The target is a SWIM-type domain-containing protein, or possibly one domain of it. The binder, a nanobody numbered sequentially along its chain, sits at a site made of strands, adjoining loops and part of a helix. All structures and binding outcomes here come from computation, not experiment.

Target sequence: MSANTIRKAKKLVEAGGVVKLEDDLFQVKSSSNPEQSYIVTSDTCECPGFKNFYKFHHGKGLKANCSHLEAIRIFKKENS

Starting nanobody: QVQLQESGGGLVQAGGSLRLSCAASGSISSFNYVGWYRQAPGKQRELVAHSISNGITYYADSVKGRFTISRDNAKNTVYLQMNSLKPEDTAVYYCNALRPLRGLNVAKYWGQGTQVTVSS

The predicted pose of the binder on its target:
Amino acid sequence: MSANTIRKAKKLVEAGGVVKLEDDLFQVKSSSNPEQSYIVTSDTCECPGFKNFYKFHHGKGLKANCSHLEAIRIFKKENS
Amino acid sequence: QVQLQESGGGLVQAGGSLRLSCAASGSISSFNYVGWYRQAPGKQRELVAHSISNGITYYADSVKGRFTISRDNAKNTVYLQMNSLKPEDTAVYYCNALRPLRGLNVAKYWGQGTQVTVSS
Repeated sequence: MSANTIRKAKKLVEAGGVVKLEDDLFQVKSSSNPEQSYIVTSDTCECPGFKNFYKFHHGKGLKANCSHLEAIRIFKKENS
Repeated sequence: QVQLQESGGGLVQAGGSLRLSCAASGSISSFNYVGWYRQAPGKQRELVAHSISNGITYYADSVKGRFTISRDNAKNTVYLQMNSLKPEDTAVYYCNALRPLRGLNVAKYWGQGTQVTVSS
């Protein structure tokens, strides 16, 4: 997990870019386009980075990740 | 305004199958999330399955391998195929859908529910 991914995730949470919609269902702002947001769960994100990682690696024992997934982990920890 | 209407519930014996439908009054292709939830008497509503726009699906552990969520965009309908039903699947099943708006805003829609009763 890269330090840049964690840094982006922390900024998203601090900026109010995470909204809980239901249990284990969140909407998270794009870091690069604040007019866009993504549906995020504990295991998946609809962002292009996650989709691309999942497409190429999901049968190879690698877990996909992105800053939006890290953001909801931070959000849950700070709001539990 | 989009409305969601569930159908396909009913009484079925354990081991049987049902297919639930969730018909949308508008285009379902605009939803970035569709999900099925259920609520048994005296329990909190729980997520059963969902499908997000990236093509990835989720199933609760209690239904994995038995239930399948799918969409038919031409019919504006979301399905839940339920096989190998158990008495513990007895619940009212609700369809849920989200349409993205600008920023962090999202339109949320719920159906009225359809009863599924599984007898032993």

Each candidate is made from and compared with the reference, the best design so far.

Problem: I'm tempted to drop Asn54Glu with Leu104Tyr. Would I miss a better binder?

Solution: No, predicted binding declines. In CDR2, Asn54 hydrogen-bonds to the target's Cys45 backbone and touches Glu46 and Lys51; Glu54 holds no lasting contact, perhaps repelled by Glu46. In CDR3, Tyr104 leaves leucine's strand patch around target Val19 for Pro34, Glu35 and Ser37.

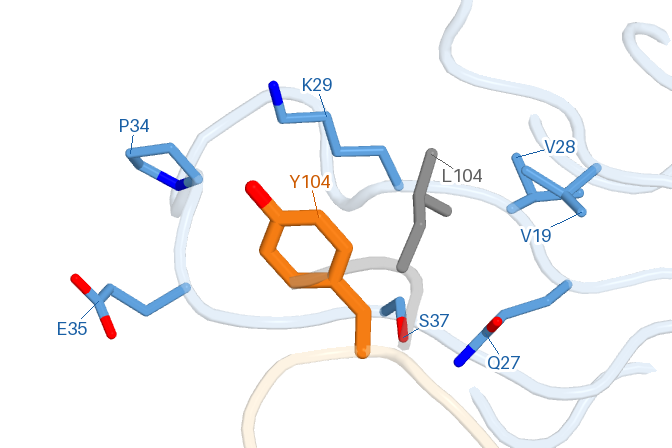
Leu104Tyr near target Val19, Gln27 and Pro34, with the old side chain gray, the new orange and target residues blue. Each close-up shows one of several predicted models, with close polar atoms joined by dashes; the text counts only contacts that most of the models share.

Problem: In which direction do Ile56Val and Val106Leu push predicted binding?

Solution: It stays about level. In CDR2, the shorter Val56 keeps target Thr44 but loses Phe50 and Tyr54. In CDR3, the longer Leu106 adds target Gln27 to Leu21, possibly compensating.

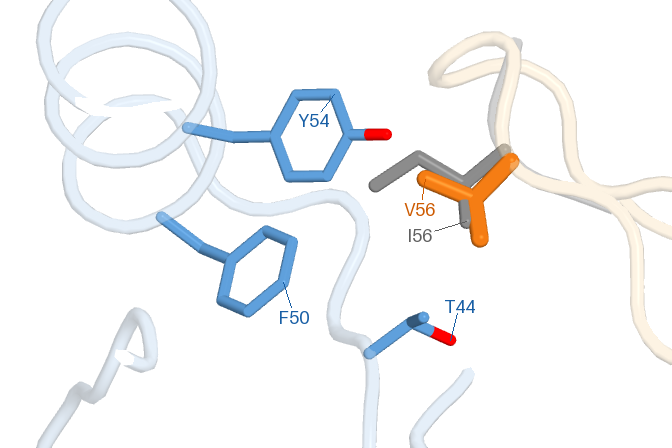
Ile56Val with target Thr44, Phe50 and Tyr54.

Problem: For my report, what is the expected effect of Ile52Phe with Lys108Arg?

Solution: Little effect is expected. In CDR2, Phe52 rests against target Ile39 and Thr44 to Glu46, which isoleucine only grazes, but neighboring Ser53 and Asn54 lose hydrogen bonds. CDR3's Arg108 keeps lysine's salt bridge to target Glu22.

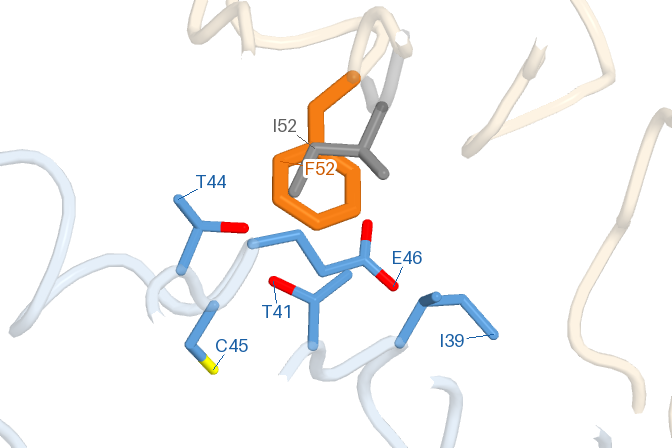
Ile52Phe with target Ile39, Thr44, Cys45 and Glu46.

Problem: Say whether Leu98Phe with Leu104Phe raises predicted binding.

Solution: It doesn't; it lowers it. CDR3's Phe98 settles against target Leu21 and Leu25, and Phe104 adds Ser37 to leucine's contacts. However, the binder's Gly103 hydrogen bond and Lys108 salt bridge disappear, suggesting that the rings disturb the loop.

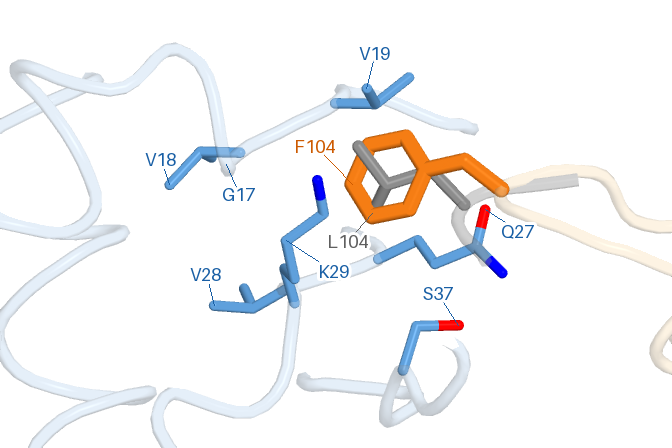
Leu104Phe with target Val19, Gln27, Lys29 and Ser37.

Problem: Would dropping Asn54Tyr with Leu104Tyr mean missing a better binder?

Solution: No, modelled binding falls. Tyr54 in the binder keeps only target Lys51, giving up the Cys45 backbone bond. Tyr104 bonds to target Gln27 and Pro34 but abandons Val19. Either loss could be responsible.

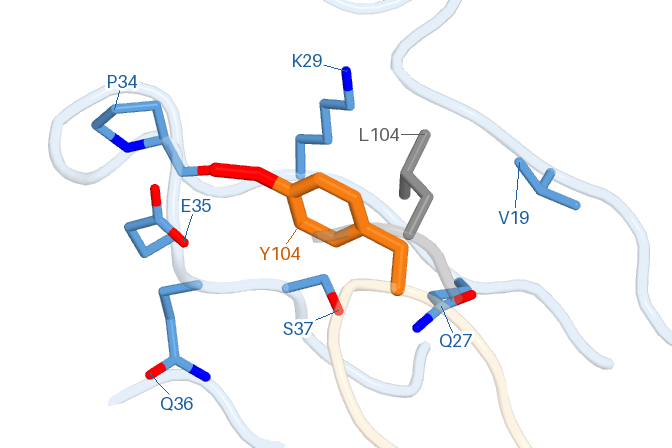
Leu104Tyr with target Val19, Gln27, Lys29 and Pro34.

Problem: Which way do Ile52Leu and Ile56Val move predicted binding?

Solution: Upward, and this candidate becomes the reference. Leu52 lies against the target's Thr44 to Glu46 loop, which isoleucine hardly reaches, and Val56 now retains Thr44, Phe50 and Tyr54. Leucine's different branching may fit this loop better, though neither mutation is tested alone. The binder's Lys108 loses its salt bridge.

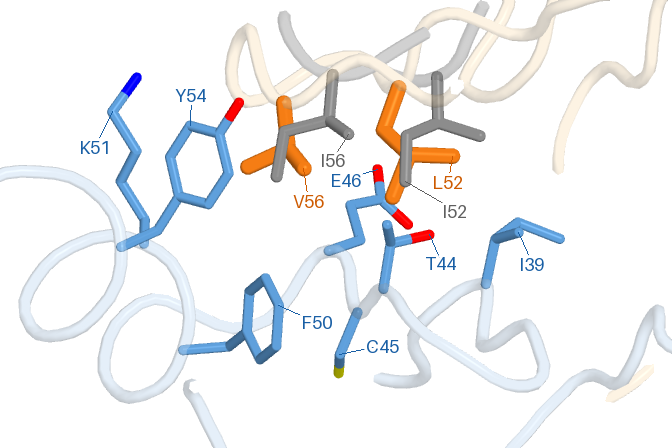
Ile52Leu and Ile56Val with target Thr44, Cys45, Glu46, Phe50 and Tyr54.

Problem: Briefly, please, what should I expect from Asn54Leu with Leu104Ile?

Solution: Diminished binding is expected, and the pose shifts. Leu54 moves to the target helix at Lys51, Tyr54 and Lys55, lacking the amide that bonded to the Cys45 and Glu46 backbone. Ile104 retains only target Gln27 and Lys29 from leucine's patch.

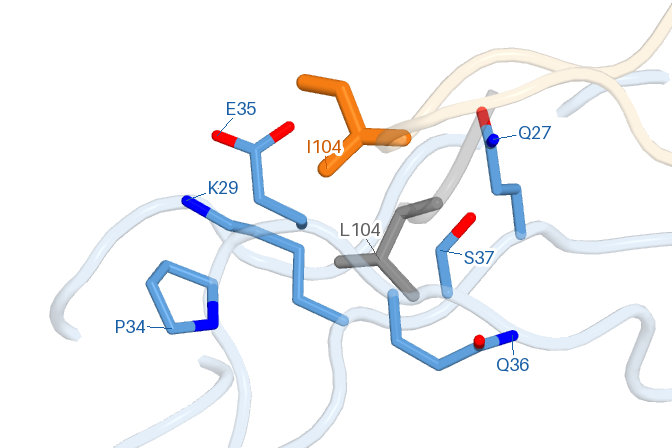
Leu104Ile near target Gln27 and Lys29, with the old binder overlaid on the new pose.

Problem: Say whether Ser53Asp with Tyr58Phe raises predicted binding.

Solution: It doesn't; it lowers it sharply. Ser53 hydrogen-bonds to target Glu46, whereas Asp53 puts a negative charge beside that carboxylate. Repulsion is the likely cause, since CDR2's Phe58 touches target Asp43 just as tyrosine does.

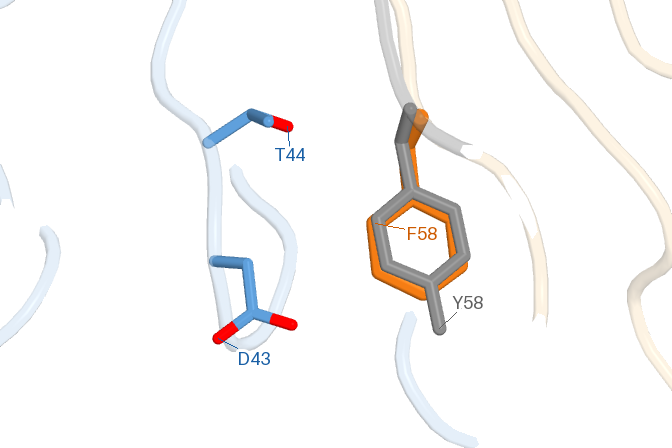
Tyr58Phe with target Asp43 and Thr44.

Problem: I'm tempted to drop His50Thr with Val56Leu. Would I lose a better binder?

Solution: No, computed binding declines. CDR2's His50 leans on target Thr41 and hydrogen-bonds to Thr44; threonine seems too short for either job. Leu56 keeps target Phe50 and Tyr54 but also lets go of Thr44.

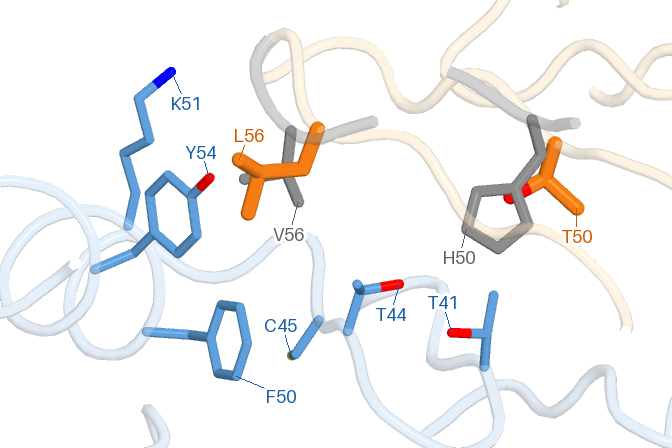
His50Thr and Val56Leu with target Thr41, Thr44, Phe50 and Tyr54.

Problem: In which direction do Tyr33Asp and Asn54Arg push predicted binding?

Solution: Downward. CDR1's Tyr33 covers the target's hydrophobic Leu25 and Ile39; aspartate loses Leu25 and brings like charge near Glu46. Arg54 reaches target Pro48 but forfeits the Cys45 backbone bond. Both changes plausibly contribute.

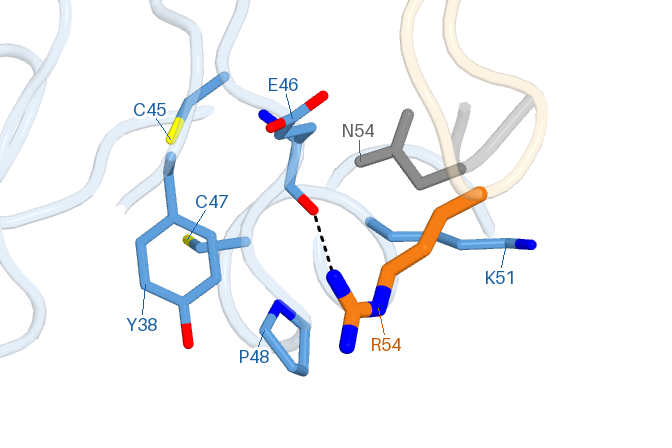
Asn54Arg with target Cys45, Glu46, Pro48 and Lys51.

Problem: For my report, what is the expected effect of Pro100Ile with Lys108Arg?

Solution: Binding is expected to improve greatly, making this the reference. CDR3's Pro100 has no persistent contact, while Ile100 lays a hydrophobic side chain against target Tyr38 and Ile39. Arg108 trades target Leu21 for a restored salt bridge to Glu22, which the framework's Tyr37 also hydrogen-bonds. The mutations' separate shares are unknown.

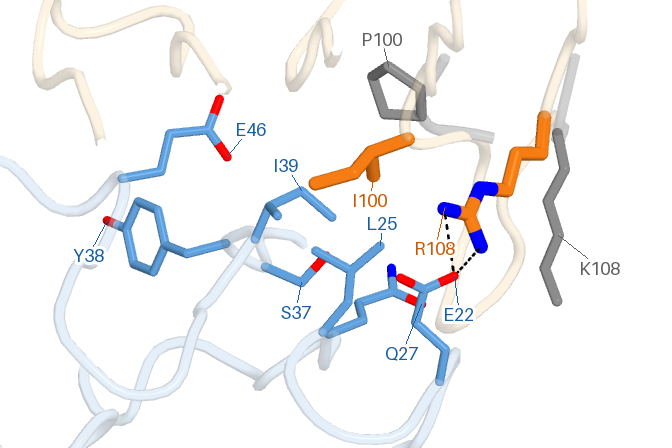
Pro100Ile and Lys108Arg with target Glu22, Tyr38 and Ile39.

Problem: Say whether Leu52Phe with Arg108Lys raises predicted binding.

Solution: It doesn't; it lowers it. Phe52 adds target Ile39, but Asn54 again loses its bond to target Cys45, hinting at crowding. Lys108 exchanges the salt bridge to target Glu22 for a bond to the Leu21 backbone.

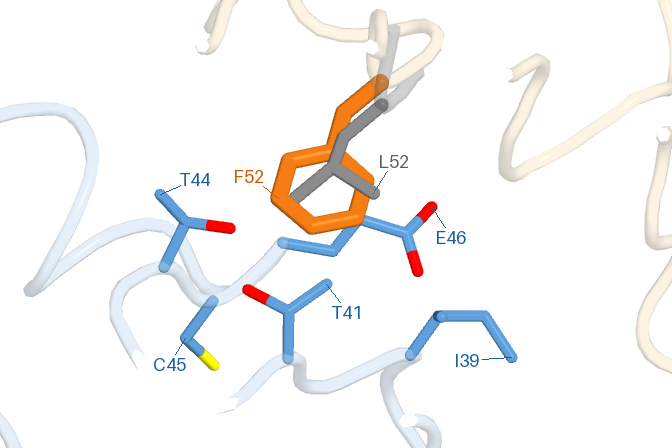
Leu52Phe with target Ile39, Thr44, Cys45 and Glu46.

Problem: If I drop Thr57Tyr with Gly103Asp, do I miss a better binder?

Solution: No, it is predicted to bind about the same. CDR2 position 57 only brushes target Thr44 and Tyr54 with either side chain. Gly103's faint contacts with target Gln27 and Ser37 fade with aspartate, so little appears to be at stake.

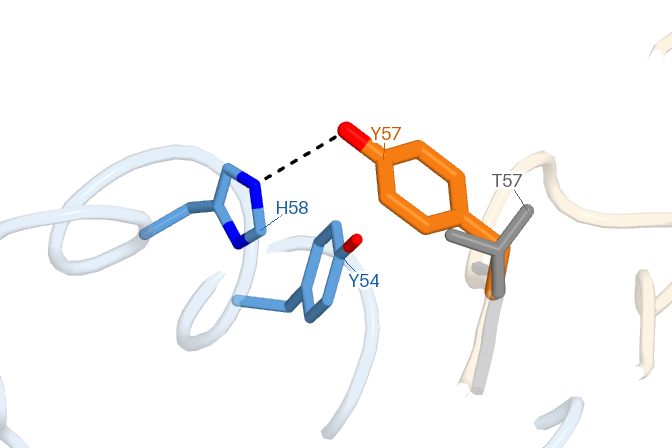
Thr57Tyr with target Tyr54 and His58.

Problem: Which way do Ser53Pro and Asn105His push predicted binding?

Solution: Steeply downward. Proline cannot donate serine's hydrogen bond to target Glu46 and may also strain CDR2. That is the likelier cause, as CDR3's position 105 merely skims target Gln27 before and after.

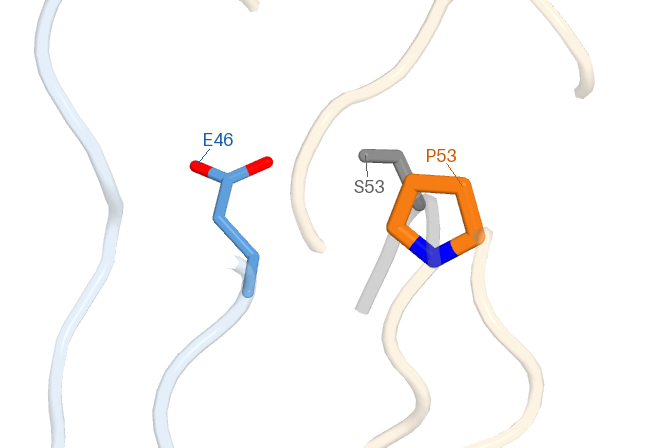
Ser53Pro with target Glu46.

Problem: A short answer, please: what is expected of Leu52Asp with Val56Ile?

Solution: Greatly diminished binding is expected. Asp52 loses target Thr44 and Cys45, leaving its acid against Glu46, and Asn54's hold on that loop loosens. Ile56 keeps valine's contacts, so suspicion falls on the aspartate.

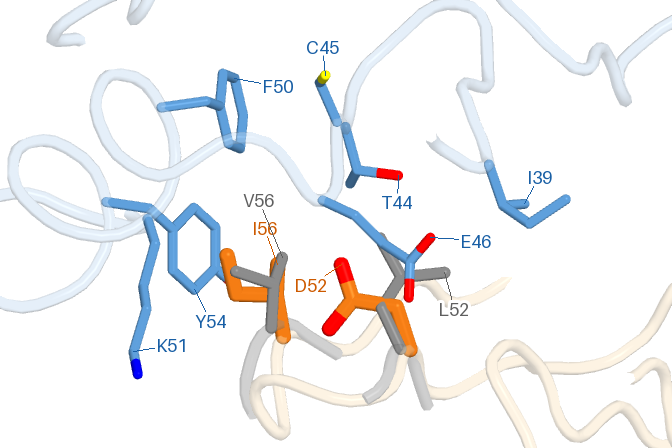
Leu52Asp and Val56Ile with target Thr44, Cys45, Glu46, Phe50 and Tyr54.

Problem: Say whether Leu52Pro with Arg108Lys raises predicted binding.

Solution: It doesn't; it lowers it greatly. Pro52 retains only a trace of contact with target Thr44, and Lys108 misses Glu22. The drop exceeds that of Leu52Phe with the same lysine, suggesting that proline fills this spot poorly.

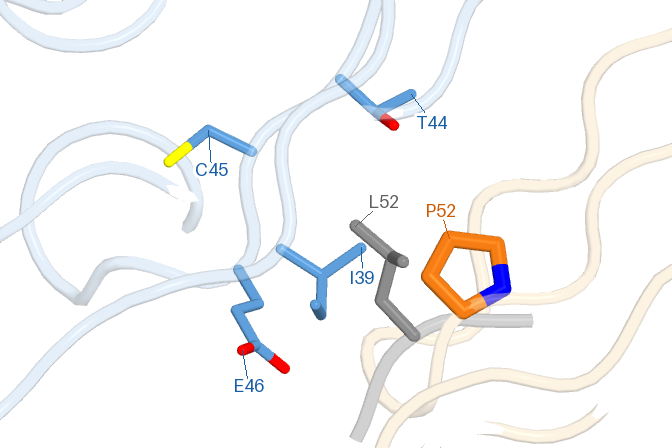
Leu52Pro with target Thr44, Cys45 and Glu46.

Problem: I'm tempted to drop Tyr58Gly with Leu98Ile. Would I miss a better binder?

Solution: Yes, keep it; predicted binding improves and it becomes the reference. Gly58 sheds tyrosine's marginal contacts with target Asp43 and Thr44, and Ile98 touches Ile39 less than leucine does. These contacts don't explain the gain, although the binder's Leu52 now reaches target Ile39 and its Tyr37 nestles against Glu22.

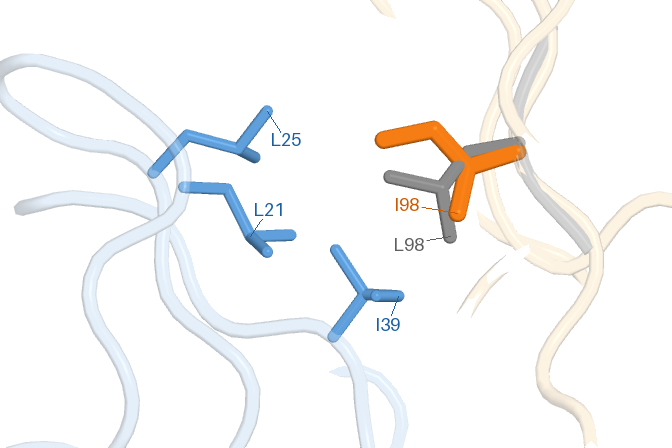
Leu98Ile with target Leu21, Leu25 and Ile39.

Problem: In which direction do Leu52Ser and Gly103Ala push predicted binding?

Solution: Far downward. Ala103 makes backbone hydrogen bonds with target Gln27, Glu35 and Ser37. But small, polar Ser52 vacates leucine's place against target Ile39 and Thr44 to Glu46, and His50 and Tyr37 lose their hydrogen bonds, probably outweighing the additions.

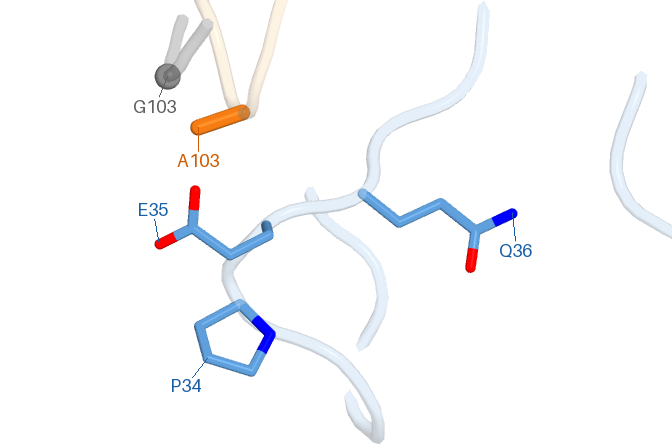
Gly103Ala with target Pro34, Glu35 and Gln36.

The best design carries Ile52Leu, Ile56Val, Tyr58Gly, Leu98Ile, Pro100Ile and Lys108Arg. It is predicted to bind far better than the start, with a confidently modelled interface.

Final nanobody: QVQLQESGGGLVQAGGSLRLSCAASGSISSFNYVGWYRQAPGKQRELVAHSLSNGVTGYADSVKGRFTISRDNAKNTVYLQMNSLKPEDTAVYYCNAIRILRGLNVARYWGQGTQVTVSS

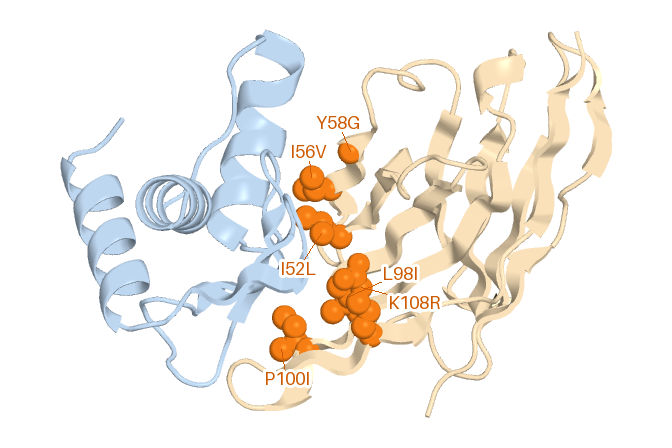
The final complex, target pale blue and binder pale orange, with side chains changed from the start as orange spheres.

Against this target, the predictions favor a CDR2 fitted closely to the Thr44 to Glu46 loop: leucine at binder position 52 for nonpolar contact, with His50, Ser53 and Asn54 supplying hydrogen bonds. They favor valine at 56 against the target's Phe50 and Tyr54, and the binder's Tyr33 and Ile100 over target Ile39. In CDR3, they also favor Leu104 along target Val19, Gln27 and Lys29, and Arg108 paired with target Glu22. Since the mutations come in pairs, these preferences are inferences. The predictions argue against acidic side chains near target Glu46, proline at binder positions 52 or 53, serine at 52, replacing Asn54, and aromatic rings at 104.